User: The target is a DUF1638 domain-containing protein from Clostridia.

Target sequence: MTKIIACQTIQDEILSILPNNVETKFLKYALHRQPGRLKEKLQEAINETRNHNTILLGYGLCSNSIAGLHSKDKTLVIPRVHDCISILLGSREEYNKKFRQSPGTIYLSKGWIDHGGDPYANYQDYAEQYDEETAQWIIEEEYKNYEQLVFINTEVGDLSKYKDYSRKVANYLDLNYKEVNGSLRMVEKLLNQDWDQDFITVPPEQMVIRNHFM

Starting minibinder: VSRSSRSEKERRIRRVRRRIEVVLDKVLIKIEQSMQEDEPYDQQYQQYVQFRLILEALLGFLRNPEDYDDVSDDELDDIEELVRAIFSAVR

This is the structural model for those sequences.
Amino acid sequence: MTKIIACQTIQDEILSILPNNVETKFLKYALHRQPGRLKEKLQEAINETRNHNTILLGYGLCSNSIAGLHSKDKTLVIPRVHDCISILLGSREEYNKKFRQSPGTIYLSKGWIDHGGDPYANYQDYAEQYDEETAQWIIEEEYKNYEQLVFINTEVGDLSKYKDYSRKVANYLDLNYKEVNGSLRMVEKLLNQDWDQDFITVPPEQMVIRNHFM
Amino acid sequence: VSRSSRSEKERRIRRVRRRIEVVLDKVLIKIEQSMQEDEPYDQQYQQYVQFRLILEALLGFLRNPEDYDDVSDDELDDIEELVRAIFSAVR
């Protein structure tokens, strides 16, 4: 009996290949904006799981929000990556390769856009929180060292309007726009118990630690 | 100093204060995240605490409008550079 607890940003990809014997729970992306809240909600979801021996986490390290998670009686399995968007690149090796080639890259996907995780949505949130002049300054400082924006095409759903939107976001930031093919490989391996060196397995009564992601 | 010139200085100082507040908010988030790591209160945590203290001191320095005439443009330039450096370190 297996349950996956994952971020909404990869929900469509997970559901597209979900096995019949895996139960799902998706958490809101907005939890990343509330320090400690994501860990709290993940731990609650783990603790509420009753009839499963294994819990899959559709998360990477995610600004260290995953470190400290534990279960008394269940095994936790986690992709060995730094963030949720990297899961869609298909492996830790592919993520590292792209990072070495182009470290100044913003990645977007359909799920990221749907849940307000893109730079233009961030501008709108900052403008509401502070004001437009301050929001513009925040975005300029947050993204000043980036050179390109890359849309990850996972071929799940109709992506044409998301590519159009991503081009607009790239123009807004004066960045080069590119597309890459994503991969469901990491999600598929997570869901089908094909857990290799790209995954971390944490036994019952043990805790997720940052060194696991090294 | 003319009223127009004083008005411009006041607007700049309010803008600089707002930027300090933004970066302070981000530093506070980093402090909270660092407290939830396997080794809380490590060197990284201490660095974030120092950033908080610096930013709070800068807000205090720019608190009183009666003192704004005494704040030079060079001092504001230095403050903005420091704020951007802290922002870059916690981004």

Advisor: All structures and binding effects here are computed, not measured, and could be wrong.

User: If the binder carries V22A, does its predicted binding get stronger?

Advisor: No, it stays about the same. In the binder's first helix, V22 lies against target Y130, W137 and I138. The smaller alanine loses only W137, a contact that seems dispensable here. The swap is not kept.

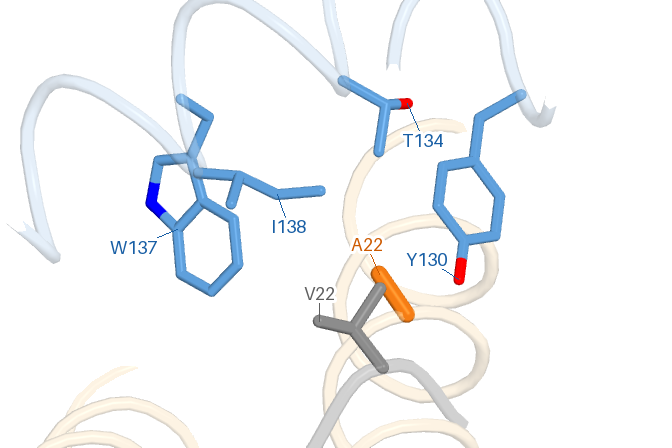
V22A near target Y130, W137 and I138, with the old side chain gray, the new one orange and target residues blue. In every panel, a dashed line is a polar contact in that particular model; some don't hold up in repeat predictions, and the text doesn't count them.

User: Rate V22A/D38G/R91K: helps, hurts, or neutral?

Advisor: Neutral in the predictions, so the parent sequence stands. A22 again loses target W137. In the binder's loops, G38 gives up a faint touch on target I209, while K91 keeps arginine's hydrogen bond to the target E141 backbone but leaves E142 and K144. Binder E37 also loses its hydrogen bond to target N64.

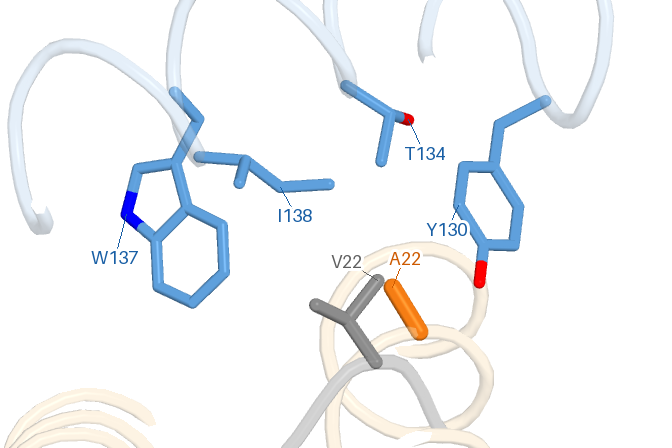
V22A beside target Y130, W137 and I138.

User: Does R91M weaken or strengthen the modelled grip?

Advisor: It strengthens it. At the binder's tail, R91 hydrogen-bonds to the target E141 backbone but brings a positive charge near target K144. Methionine rests against target E141 and E142 instead, probably suiting their carbon stems while avoiding that repulsion. This variant becomes the parent sequence.

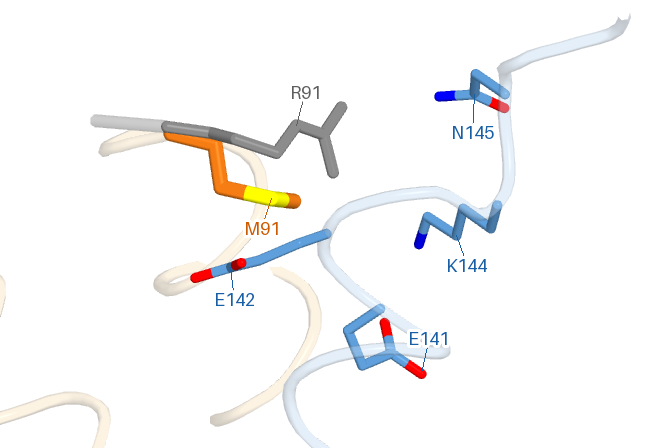
R91M beside target E141, E142 and K144.

User: Would E37D/R84K/F87I make predicted binding stronger?

Advisor: No, it would weaken instead, so the variant is dropped. Loop residue D37 keeps the salt bridge to target R210 and adds a hydrogen bond to N64. In the binder's fourth helix, however, K84 only grazes the target, and I87 loses nearly all of phenylalanine's contact with target W137, I138, E141 and E142. That lost coverage is a plausible cause, though the swaps act together.

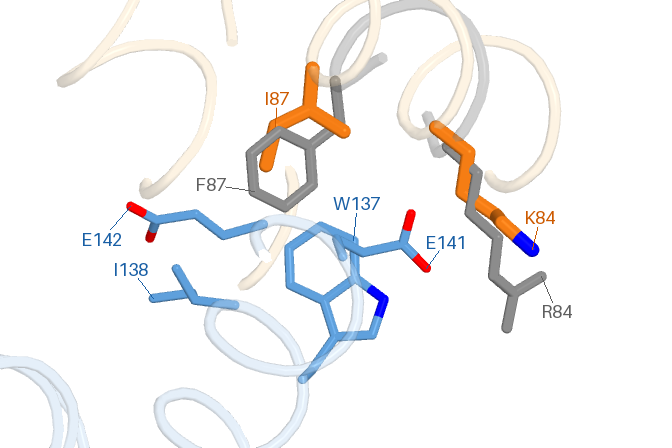
F87I and R84K near target W137, I138, E141 and E142.

User: How does R11Q/R19L/M91S rate?

Advisor: It is predicted to hurt badly and is discarded. In the first helix, R11 has no steady partner and R19 leans on target W137, while M91 covers target E141 and E142. The variant cannot be placed reliably on the target, so there are no new contacts to explain the loss.

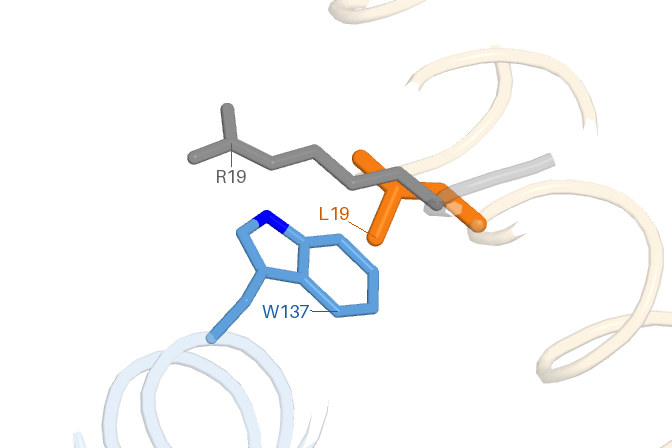
R19L beside target W137.

User: Does K26F/Q33D/E37L loosen or tighten the predicted grip?

Advisor: It tightens it, giving a new parent sequence. In the first helix, F26 trades lysine's hydrogen bond to target Y126 and salt bridge to E142 for ring contact with Y126. Where Q33 meets only target P35, D33 lies along Q34, P35 and G36 and hydrogen-bonds to the backbone of G36 and R37. Aspartate suits the exposed backbone NH groups at such a helix start.

L37 gives up the salt bridge to target R210 to cover P35 and G36, and binder D38 gains one with target K39. No single swap can take the credit.

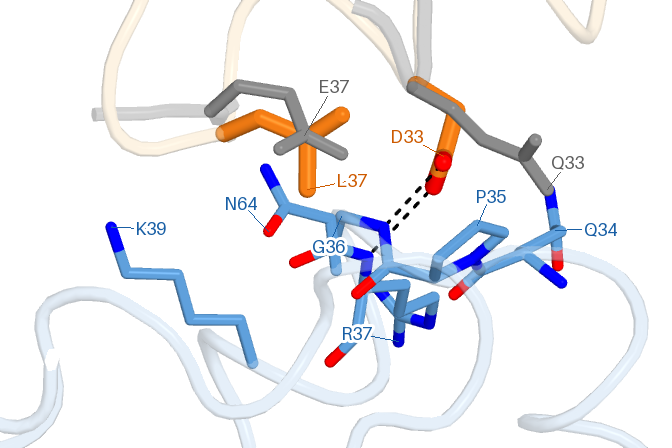
Q33D and E37L near target P35, G36 and R37, with the old binder laid onto the new pose.

User: With D25N, is binding expected to get stronger?

Advisor: No, it stays about the same. D25, in the first helix, hydrogen-bonds to target Y130, whereas asparagine only brushes Q129 and Y130. That bond apparently adds little, and the parent sequence keeps D25.

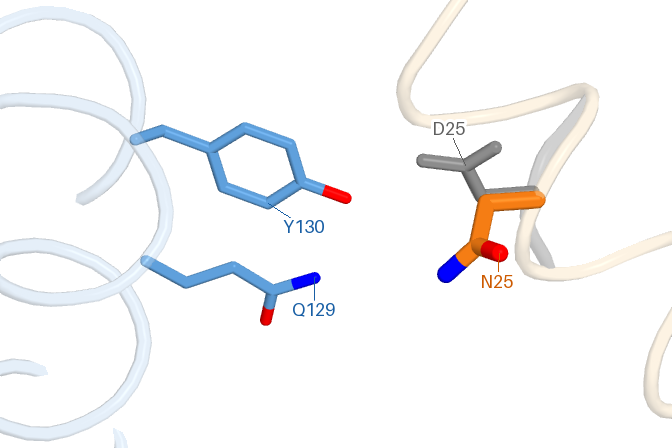
D25N beside target Q129 and Y130.

User: Rate R15H/D33E/L37F: helps, hurts, or neutral?

Advisor: It hurts greatly in the model and is not kept. H15, in the first helix, loses arginine's salt bridge to target E133. E33 retains only target P35 and loses the backbone hydrogen bonds, perhaps because it is one carbon too long. F37 moves from target P35 and G36 to N64, and binder D38 loses target K39.

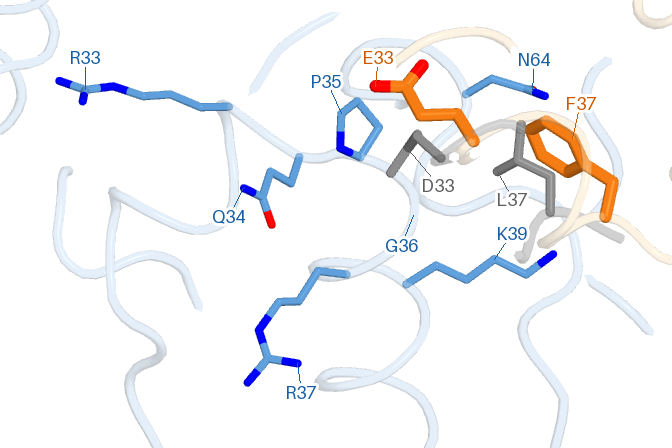
D33E and L37F near target P35, G36, R37 and N64.

User: What does F87K do to the predicted grip?

Advisor: It weakens it sharply, so F87 stays. Lysine still reaches target W137 and E141 but loses I138, and binder R84 slips off E141. Despite the nearby glutamates, this spot seems to favor a broad nonpolar ring over a positive charge.

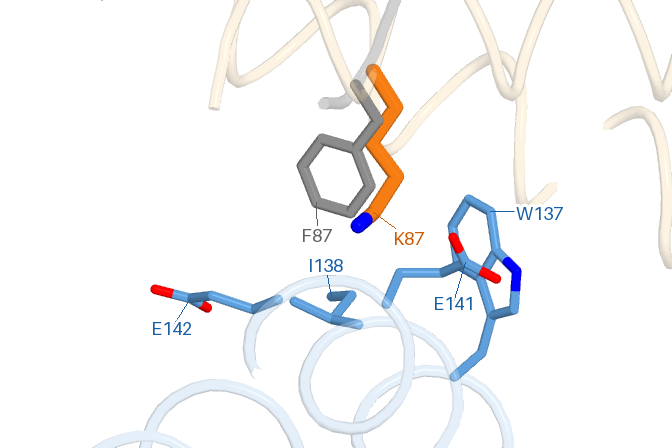
F87K among target W137, I138, E141 and E142.

User: Would L53A improve modelled binding?

Advisor: No, it would stay about the same. Position 53 is in the binder's second helix, where neither leucine nor alanine makes lasting target contact. The parent sequence is unchanged.

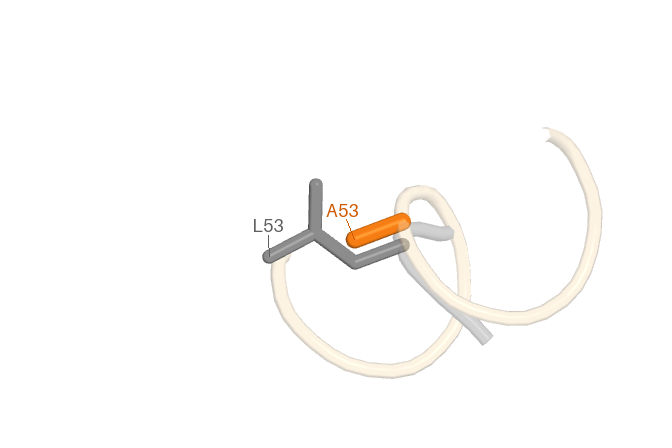
L53A, with no target residue close enough to draw.

User: Is F26D/D38F/M91Q helpful, harmful, or neutral?

Advisor: Harmful, by prediction, and it is set aside. D26 loses the ring's contact with target Y126, F38 exchanges the salt bridge to target K39 for a glancing touch on N64, and Q91 hardly reaches E142, where methionine covers both E141 and E142. Any of these losses could contribute.

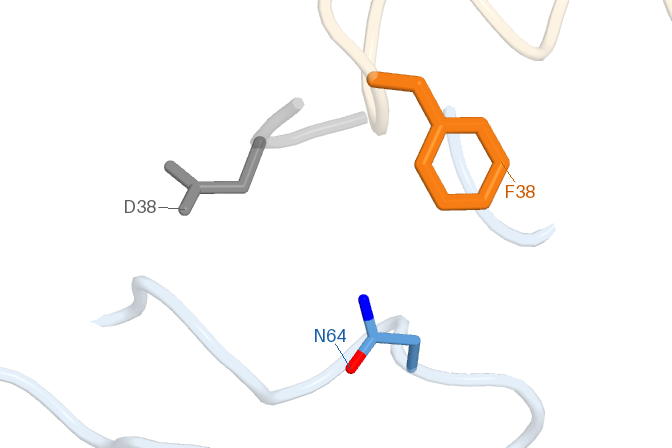
D38F beside target N64, with the old binder laid onto the new pose.

User: On the current parent sequence, does V22A weaken or strengthen the computed grip?

Advisor: Neither, it is essentially unchanged, and the swap is not adopted. Alanine keeps target Y130 but loses I138, which binder F26 now reaches, possibly compensating.

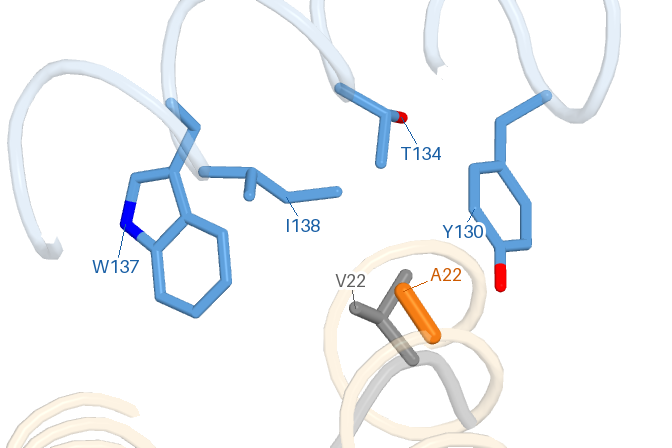
V22A near target Y130, W137 and I138.

User: If the binder carries V23I/D25Y/D33L, does predicted binding get stronger?

Advisor: No, it gets much weaker, and the variant is dropped. Along the first helix, I23 meets target W137 just as valine does, and Y25 loses target Y130. L33 retains P35, but its side chain cannot hydrogen-bond to the target backbone. Binder L37 and D38 lose their partners too. Since D25N shows the Y130 bond is expendable, position 33 is a likely suspect.

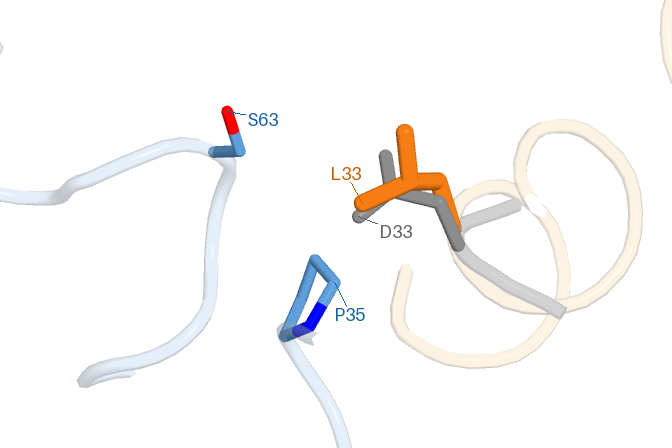
D33L near target P35 and S63, with the old binder laid onto the new pose.

User: How would you rate E32D?

Advisor: Neutral, as modelled. This first-helix swap shortens the side chain and keeps its charge, and neither version holds on to the target. The parent sequence retains E32.

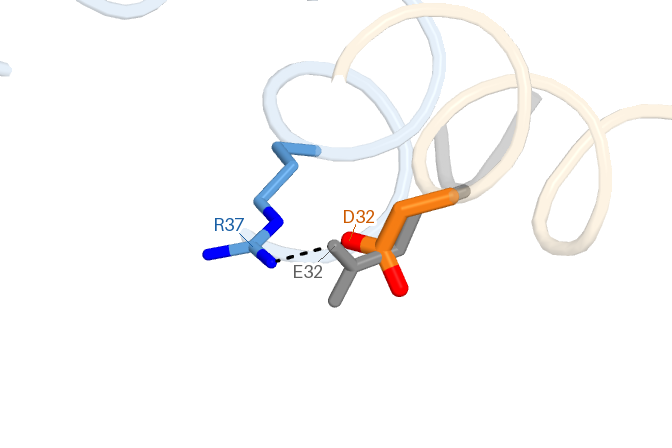
E32D near target R37.

User: Does V22A/Q36R/S88H weaken or strengthen the expected grip?

Advisor: It strengthens it, and all three swaps enter the parent sequence. At the end of the first helix, Q36 touches only target G36, while the longer, positive arginine adds R37 and a salt bridge to E40. In the fourth helix, S88 skims target K144, whereas histidine rests on E141 and hydrogen-bonds to it. Binder R18 also gains a salt bridge to target E133. A22 again keeps only target Y130 and is neutral alone, so the gain probably comes from the other two swaps.

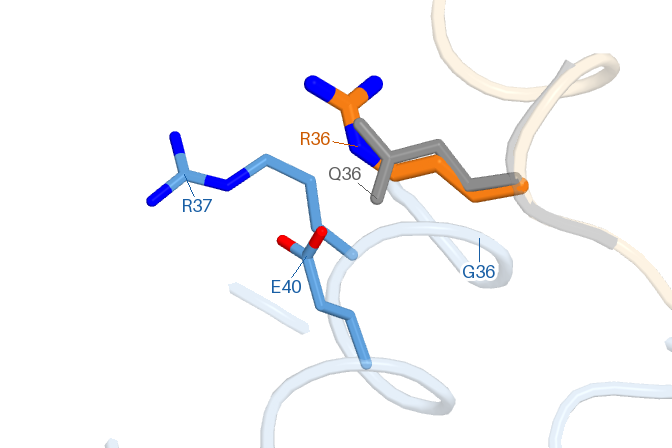
Q36R beside target G36, R37 and E40.

User: Would R18Y/F26Q/K30D give stronger predicted binding?

Advisor: No, it would be far weaker, so the parent sequence stands. All three sit in the first helix. Y18 lies against target D131 and T134 but forfeits arginine's salt bridges to D131 and E133. Q26 loses target Y126 and I138, and D30 loses a marginal contact with target R33. New polar contacts elsewhere apparently fail to compensate.

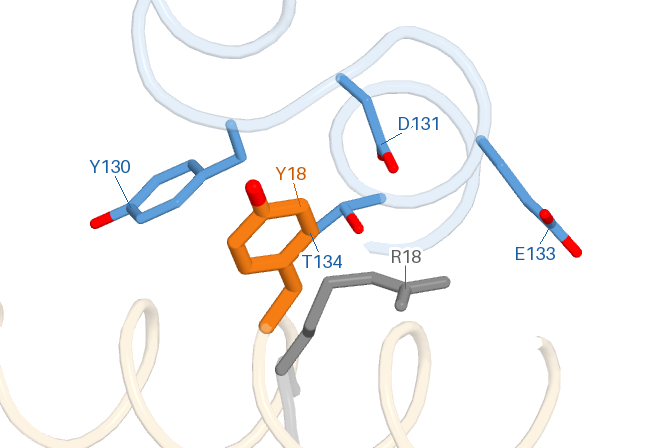
R18Y near target Y130, D131, E133 and T134.

User: Which design is best overall, and what does this target want?

Advisor: The best carries V22A/K26F/Q33D/Q36R/E37L/S88H/R91M. It is predicted to bind far better than the start, with a confidently modelled interface.

Final sequence: VSRSSRSEKERRIRRVRRRIEAVLDFVLIKIEDSMRLDEPYDQQYQQYVQFRLILEALLGFLRNPEDYDDVSDDELDDIEELVRAIFHAVM

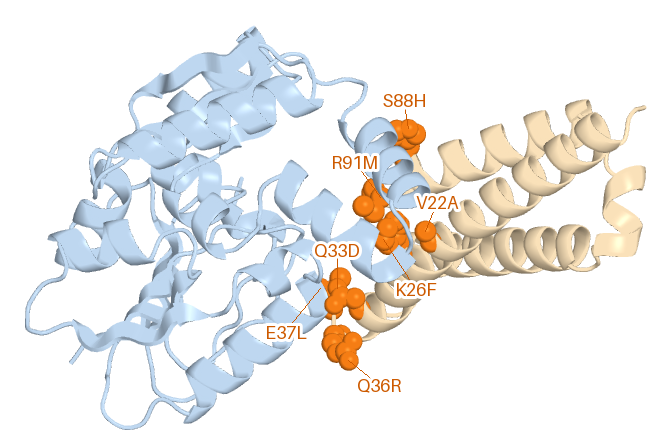
The final complex, with the target pale blue, the binder pale orange and the side chains that differ from the start as orange spheres.

The predictions favor a binder that holds two patches. On the target stretch from Y126 to E142, they favor aromatic rings at binder positions 87 and 26, covering Y126, W137 and I138, and arginines at 15 and 18, facing D131 and E133. Binder R19 and V23 also rest on target W137, and R84 and H88 on E141. Methionine is preferred to arginine at 91, although it shows no steady contact in the final model.

On the target stretch from Q34 to E40, they favor a short aspartate at binder position 33 for the backbone, leucine at 37 over P35 and G36, and complementary charges at 36 and 38 for E40 and K39. Binder positions 22, 25, 32 and 53 tolerate the modest changes tried.

The clearest swap to avoid is lysine at 87. Variants that replace D33, put a polar residue in place of F26, or remove the arginines at 15, 18 or 19 are also disfavored, though that evidence comes only from combined swaps.